Interviewer: The target is 3-dehydroquinate dehydratase: MAHLLLLHGPNLNLLGTREPEVYGRTTLAQIDAALVDRAQAAGHVLHCLQSNAEHVLVERIHAAREDGTAYILINPAAFTHTSVALRDALLGVGLPFVEIHLSNPHAREPFRHHSYLSDKADGVICGFGADSYRLALEAVIARLERDA

The starting binder is: GRRMSPEELAEEFVEELREEAEELVEELREMAEEYDFLQLMEEQVEEAIEAMYFMVRYMIKRGYSPEEIREFAEELAENLAEIFYAIYELRKNQ

A model of the two together, with the target as the first chain:
């Protein structure tokens, strides 16, 4: 049994209603539910948190150092392209993480092409809509099995 | 009166969250038993309580008011409810 942490960055609380032609119609609660259910089926526990506030995400990452979190899954949303603070928090706690995106940022505006996280993430999964989360969780579960 | 430490204040907020979360579990018990996710709900409540404990300690250090901390706790409880109803719909459709 491993404790996993799923973090969602800003504006992801609007999924399912905002720009569905870009992000799909699946709500954040539906994504969380599917991943919580899948993690339990694999013998793990997944905790989910969304925030529009950078410092809330930073502080939650700090808490992960102390609460037994084994792996972080993170869709940093806009903070992907702006947040040295999130990068430094993730590196500072020393936990492995995977970076997730609904869309393919390389097919979007030039300012989305750079990530402050991707050179340190164990992997990046992007461009599959809500399935990006599902595929990321499968990769993490498989990795936990190899490392067990 | 003695000033409470961040840990003592965190324990008070955690107790408030636990009471609210236990009421939510009781409200949803029949749904959870019907589709076999009561244990999952209980695990999610305990994860939220642990997260709240650590987060409140940090929020106190950063100068958050008790009102701001309580709003965060209420948001956690609302998110748990949304996840639990989404799990119900997910399992109902399997």
């Amino acid at each position: 049994m491993a404790h996993l942490l799923l973090l969602h960055g800003p504006n992801l609380n609007l999924l399912g209603t905002r720009e569905p032609e870009v992000y799909g119609r699946t709500t954040l609660a539906q994504i969380d539910a599917a991943l919580v259910d899948r993690a339990q089926a694999a013998g793990h526990v997944l905790h989910c948190l969304q925030s529009n506030a950078e410092h809330v995400l930073v502080e939650r990452i700090h808490a992960a150092r102390e609460d037994g979190t084994a792996y972080i899954l993170i869709n940093p949303a806009a903070f992907t392209h702006t947040s040295v603070a999130l990068r430094d928090a993730l590196l500072g706690v020393g936990l492995p993480f995977v970076e997730i995106h609904l869309s393919n940022p390389h097919a979007r505006e030039p300012f989305r092409h750079h990530s402050y996280l991707s050179d340190k993430a164990d992997g990046v999964i992007c461009g599959f809509g809500a399935d990006s989360y599902r595929l990321a969780l499968e990769a993490v579960i498989a990795r936990l099995e190899r490392d067990a | 009166g003695r000033r409470m430490s961040p840990e003592e204040l965190a324990e008070e907020f955690v107790e408030e969250l636990r009471e609210e979360a236990e009421e939510l579990v009781e409200e949803l018990r029949e749904m959870a038993e019907e589709y076999d996710f009561l244990q999952l709900m209980e695990e999610q409540v305990e994860e939220a309580i642990e997260a709240m404990y650590f987060m409140v300690r940090y929020m106190i250090k950063r100068g958050y008011s008790p009102e701001e901390i309580r709003e965060f706790a209420e948001e956690l409880a609302e998110n748990l409810a949304e996840i639990f109803y989404a799990i119900y719909e997910l399992r109902k459709n399997q």

Designer: Every structure and binding outcome here comes from computation, not measurement.

Interviewer: In the binder's second helix, Glu43 grazes target Gln40 and Val45, while Tyr58 rests on target His62 and Ala63 and hydrogen-bonds to Glu66. Does E43R/Y58V weaken or strengthen predicted binding?

Designer: Weakens it greatly. Arg43 lies against target Val45, but Val58 makes only glancing contact and loses the hydrogen bond. Either mutation could be responsible.

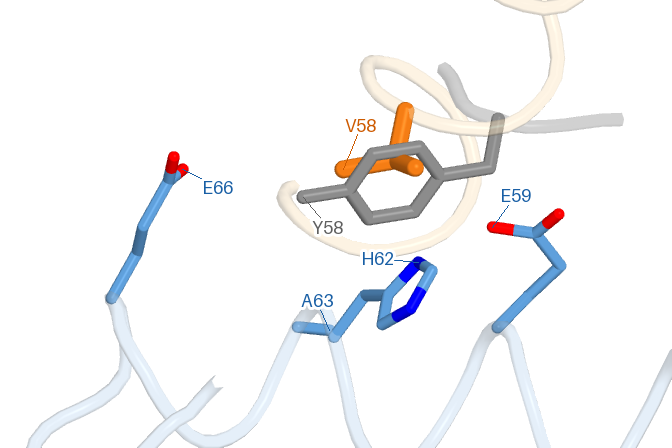
Y58V beside target Glu59, His62, Ala63 and Glu66, with the old side chain gray, the new orange and target residues blue. Throughout, dashed lines are the polar contacts of just the one model drawn; some don't hold up in repeat predictions, and the text doesn't count them.

Interviewer: Binder Glu47 hydrogen-bonds to target His3 and lies along strand residues Val45 and His47. What happens to binding in the E47Q/Y58V variant?

Designer: It likely goes up, making this the incumbent. Gln47 keeps those contacts, and Val58 settles against target Glu59 and Ala63. A neutral amide may suit the strand better, and Arg43 now looks the likelier cause of the earlier loss.

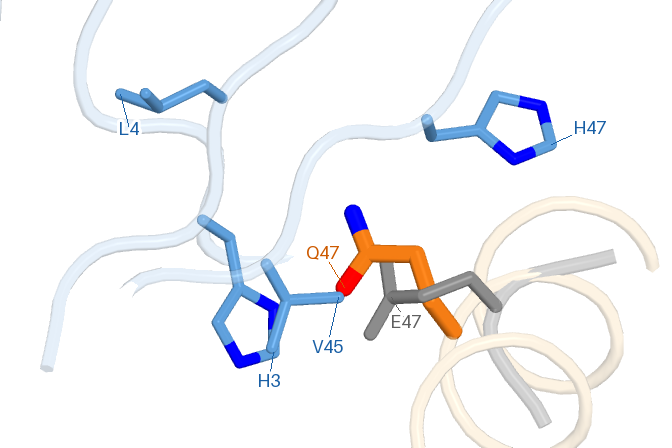
E47Q with target His3, Leu4, Val45 and His47.

Interviewer: Binder Met55 leans on target Glu59 and Arg60; Asn79, in the third helix, has no steady partner. What's the predicted effect of M55E/N79Y?

Designer: Negative. Tyr79 hydrogen-bonds to target Leu28, Ala29 and Asp32, but Glu55 only brushes Val56, and the binder shifts. Losing methionine's nonpolar packing may outweigh the new bonds.

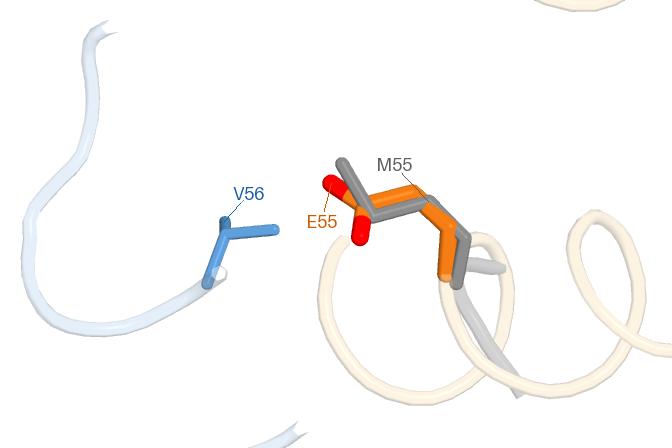
M55E near target Val56, with the old binder overlaid on the new pose.

Interviewer: Binder Phe54 covers target Glu66 and Asp67, and Leu76 skims target His47. Does F54A/L76Q weaken or strengthen predicted binding?

Designer: Strengthens it, so both mutations join the incumbent. Ala54 meets target Ala63, Gln76 skims Leu49, and binder Gln47 gains a hydrogen bond to the target's Leu4 backbone. Removing a greasy ring from acidic neighbours may help, though neither mutation is isolated.

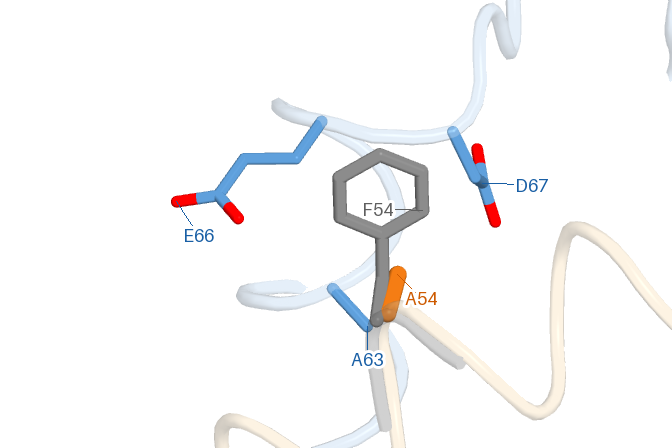
F54A with target Ala63, Glu66 and Asp67.

Interviewer: Binder Leu24 and Gln39 make no steady target contact. What happens to binding with L24I/Q39D?

Designer: It likely stays put, and the incumbent stands. Neither replacement reaches the target, which probably explains the tolerance.

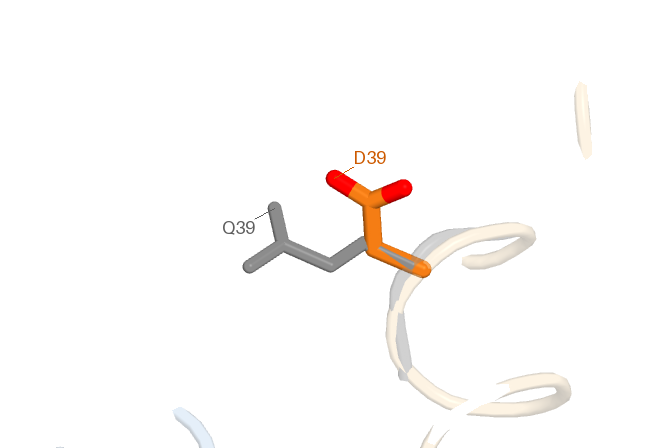
Q39D, with no target residue close enough to draw.

Interviewer: Binder Met55 now also touches target Ala63, and Asn79 remains free. What's the predicted effect of M55E/N79Y on this incumbent?

Designer: Strongly negative. Tyr79 makes the same bonds, but Glu55 abandons methionine's partners for target Val56. The binder shifts, and its Gln47 loses backbone bonds to the target's strands, so the damage seems to spread.

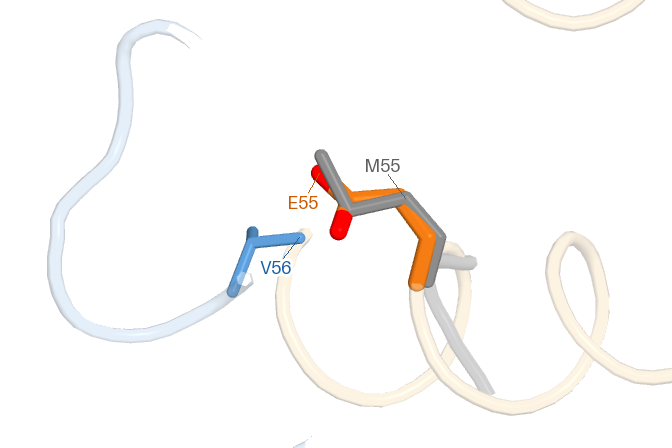
M55E beside target Val56, with the old binder overlaid on the new pose.

Interviewer: Binder Glu50 grazes target His3 and Asp67. Does pairing its mutation with the tyrosine, as E50T/N79Y, weaken or strengthen predicted binding?

Designer: Neither; it's steady, and we keep the incumbent. Thr50 touches target Asp67, and Tyr79 again bonds to Leu28, Ala29 and Asp32. The tyrosine appears tolerated, which points to M55E for the earlier losses.

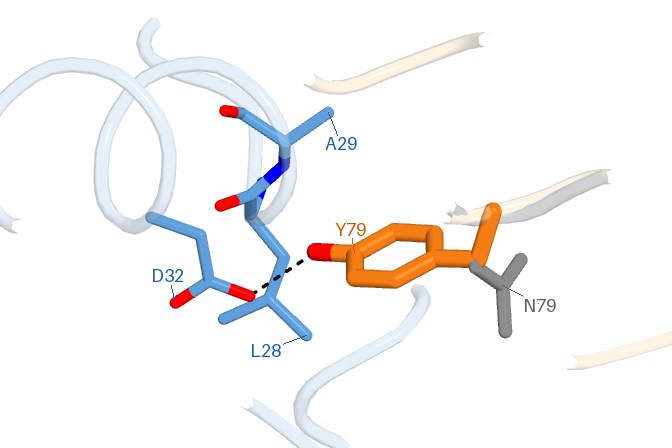
N79Y with target Leu28, Ala29 and Asp32.

Interviewer: Binder Arg62, like Met55, rests on target Glu59. What happens to binding with M55E/R62K?

Designer: It likely goes down a long way. The binder shifts, Lys62 hydrogen-bonds to target His55, and Glu55 sits near target Glu59. Repulsion between the two acids may add to the cost of lost packing.

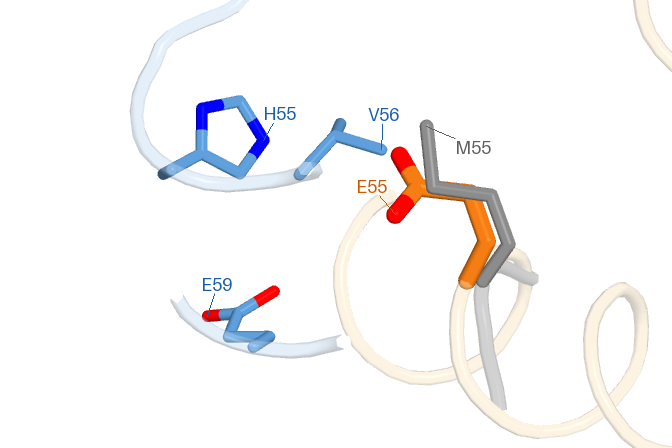
M55E with target His55, Val56 and Glu59, the old binder overlaid on the new pose.

Interviewer: Tyr64, in a binder loop, hydrogen-bonds to target His55 and Glu59, while binder Glu82 just reaches target Ala29. What's the predicted effect of Y64H/E82M?

Designer: Neutral, so neither is kept. His64 still touches and hydrogen-bonds to target Glu59, and Met82 rests on Ala29. A smaller polar ring seems an adequate substitute.

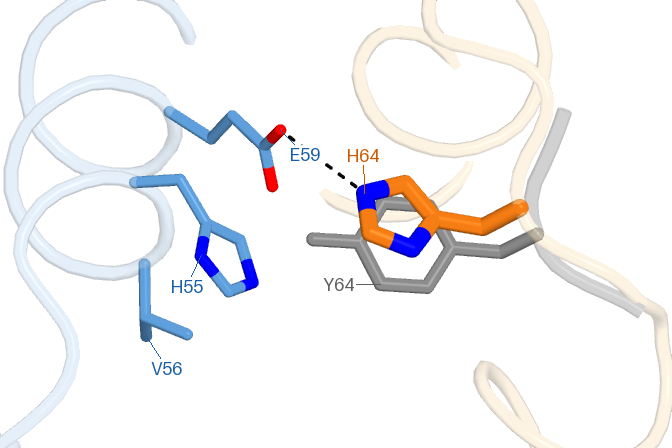
Y64H with target His55, Val56 and Glu59.

Interviewer: Binder Glu43 skims target Met1, Gln40 and Val45, and Arg62 contacts target Glu59. Does E43R/R62K weaken or strengthen predicted binding?

Designer: Weakens it. Lys62 stays on target Glu59 and Arg43 meets Val45, but binder Gln47 loses backbone bonds. Arginine may disturb the fit along the strand, although lysine could share the blame.

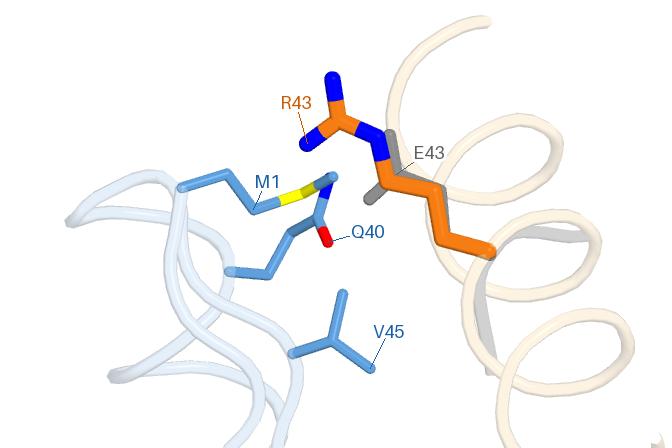
E43R with target Met1, Gln40 and Val45.

Interviewer: Binder Leu40 nestles against target Val36 and Gln40, and Glu50 is barely engaged. What happens to binding with L40R/E50K?

Designer: It likely drops sharply. Arg40 hydrogen-bonds to target Gln40 but leaves Val36, while Lys50 touches Asp67. Binder Arg57 also loses its salt bridge to target Glu66. New polar contacts may be poor compensation for leucine's hydrophobic fit.

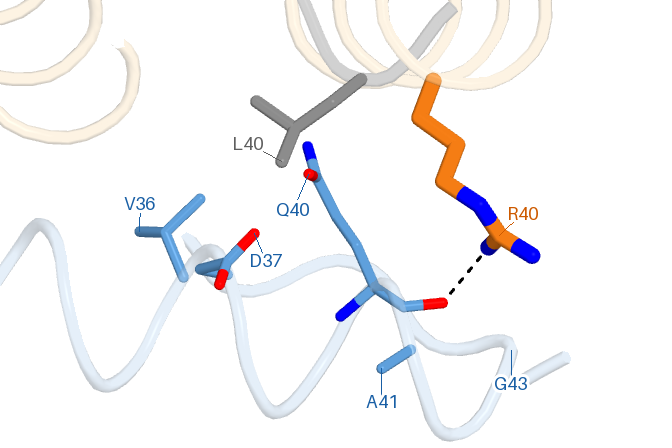
L40R with target Val36, Asp37, Gln40, Ala41 and Gly43.

Interviewer: Binder Ala54 touches target Ala63, and Glu43 makes only glancing contacts. What's the predicted effect of E43M/A54Q?

Designer: Neutral; the incumbent stays. Met43 lies on target Met1 and Val45, and Gln54 spans Ala63, Glu66 and Asp67. Binder Gln47 loses backbone bonds and Arg57 its salt bridge, perhaps offsetting those gains. Evidently position 54 needn't be tiny.

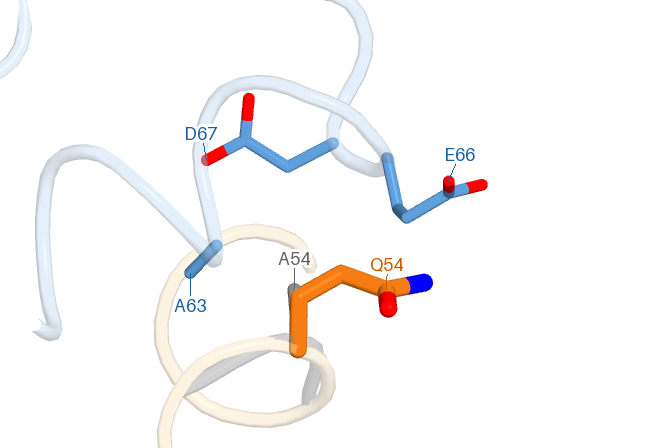
A54Q with target Ala63, Glu66 and Asp67.

Interviewer: In the binder's second helix, Ala48 brushes target His47, and Glu50 brushes His3 and Asp67. Does A48P/E50D weaken or strengthen predicted binding?

Designer: Weakens it severely. Pro48 presses on target His47, Asp50 has no steady partner, and binder Leu40 loses its packing. Proline cannot donate a helical hydrogen bond, so it may distort the helix.

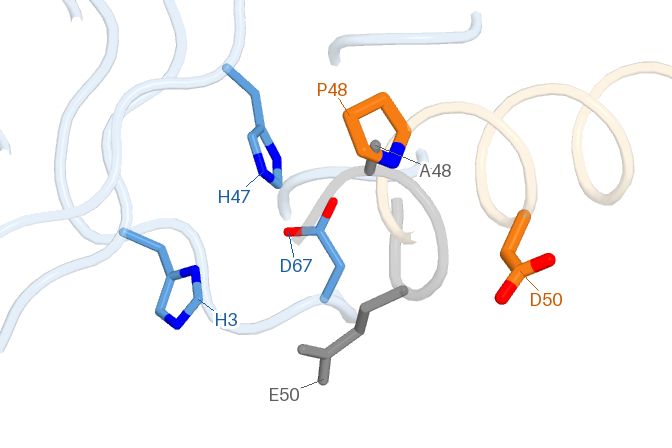
A48P/E50D with target His3, His47 and Asp67.

Interviewer: Binder Gln47 hydrogen-bonds to the target backbone at Leu4, Val45 and His47, and binder Arg91 forms a salt bridge with target Asp37. What happens to binding with Q47K/R91P?

Designer: It likely falls steeply. The prediction finds no reliable placement, so there are no contacts to interpret. Lysine cannot both donate and accept hydrogen bonds as an amide does, and proline cannot form a salt bridge; either might matter.

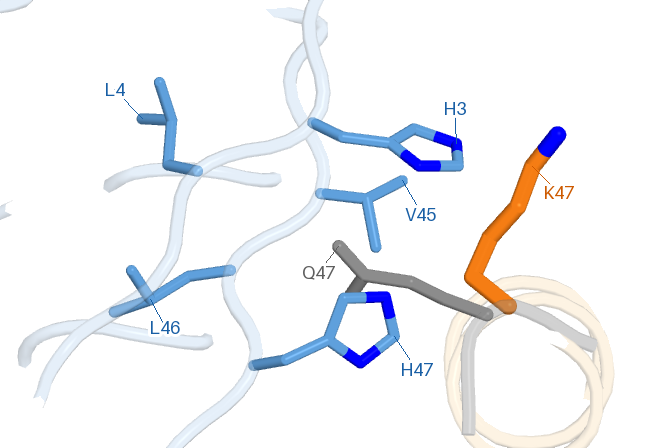
Q47K with target His3, Leu4, Val45, Leu46 and His47.

Interviewer: At those same two positions, what's the predicted effect of Q47E/R91Q?

Designer: Negative. Glu47 bonds to target His3 instead of the backbone, and Gln91 holds target Asp37 with only a hydrogen bond. Losing the amide's hydrogen donor and the charge pair could both contribute.

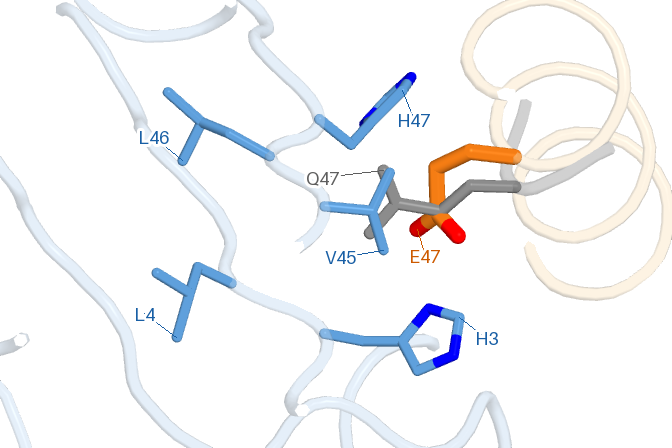
Q47E with target His3, Leu4, Val45, Leu46 and His47.

Interviewer: Binder Tyr64 bonds to target His55 and Glu59, and Arg91 pairs with target Asp37. Does Y64V/R91H weaken or strengthen predicted binding?

Designer: Weakens it greatly. Val64 hardly reaches target Glu59, and His91 hydrogen-bonds to Asp37 without the salt bridge. Unlike histidine at 64, valine offers no polar group, though the loss may come from both sites.

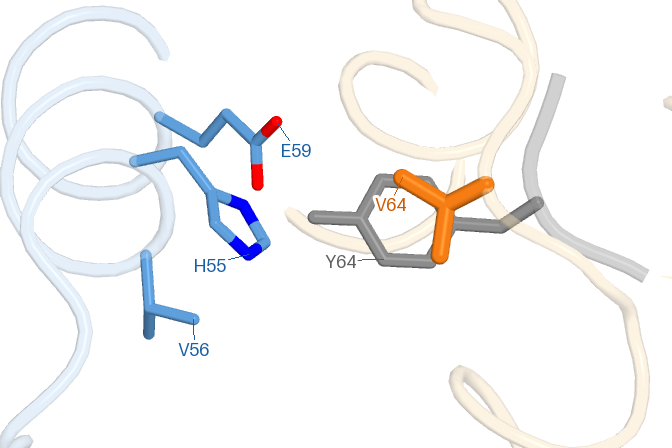
Y64V with target His55, Val56 and Glu59.

Interviewer: Binder Glu50 skims target His3 and Asp67, while Met55 covers Glu59, Arg60 and Ala63. What happens to binding with E50T/M55E?

Designer: It likely goes down heavily. Thr50 has no steady contact, Glu55 moves to target Val56, and binder Gln47 loses backbone bonds. Since E50T was tolerated earlier, the glutamate is the probable cause.

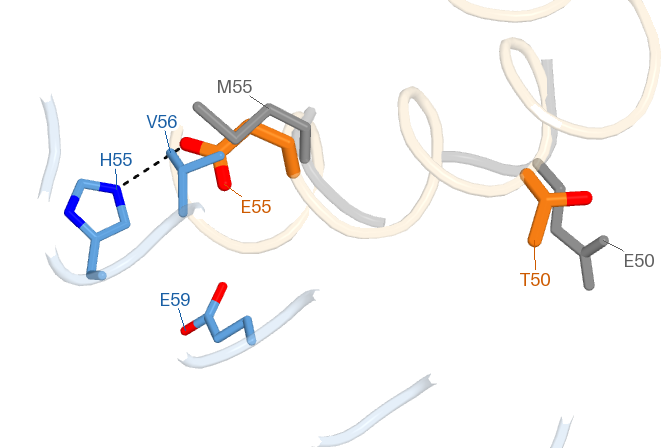
E50T/M55E with target His55, Val56 and Glu59, the old binder overlaid on the new pose.

Interviewer: Which design comes out best?

Designer: The incumbent, E47Q/F54A/Y58V/L76Q, has a confidently modelled interface and is predicted to bind better than the start: GRRMSPEELAEEFVEELREEAEELVEELREMAEEYDFLQLMEEQVEQAIEAMYAMVRVMIKRGYSPEEIREFAEEQAENLAEIFYAIYELRKNQ

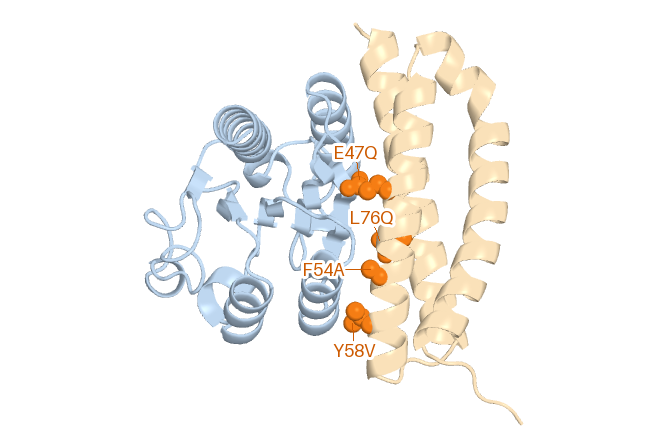
The final complex, with the target pale blue, the binder pale orange and the mutated side chains as orange spheres.

Interviewer: What does this target want from a binder?

Designer: The predictions favor an amide at binder position 47 to bond with the target's strand backbone, and hydrophobic side chains at 40, against target Val36, and at 55, across Glu59, Arg60 and Ala63. They favor a polar ring at 64 facing target Glu59, and arginine at 91 opposite Asp37. Alanine or glutamine suits 54, and valine serves at 58. Binder Phe72, Ile83 and Ile87 add nonpolar packing, though they were never varied.

They disfavor glutamate at 55 most consistently. Arginine at 40 or 43, proline within the helices, and replacements for Gln47 or Arg91 also look risky, with the caveat that each came paired with another mutation.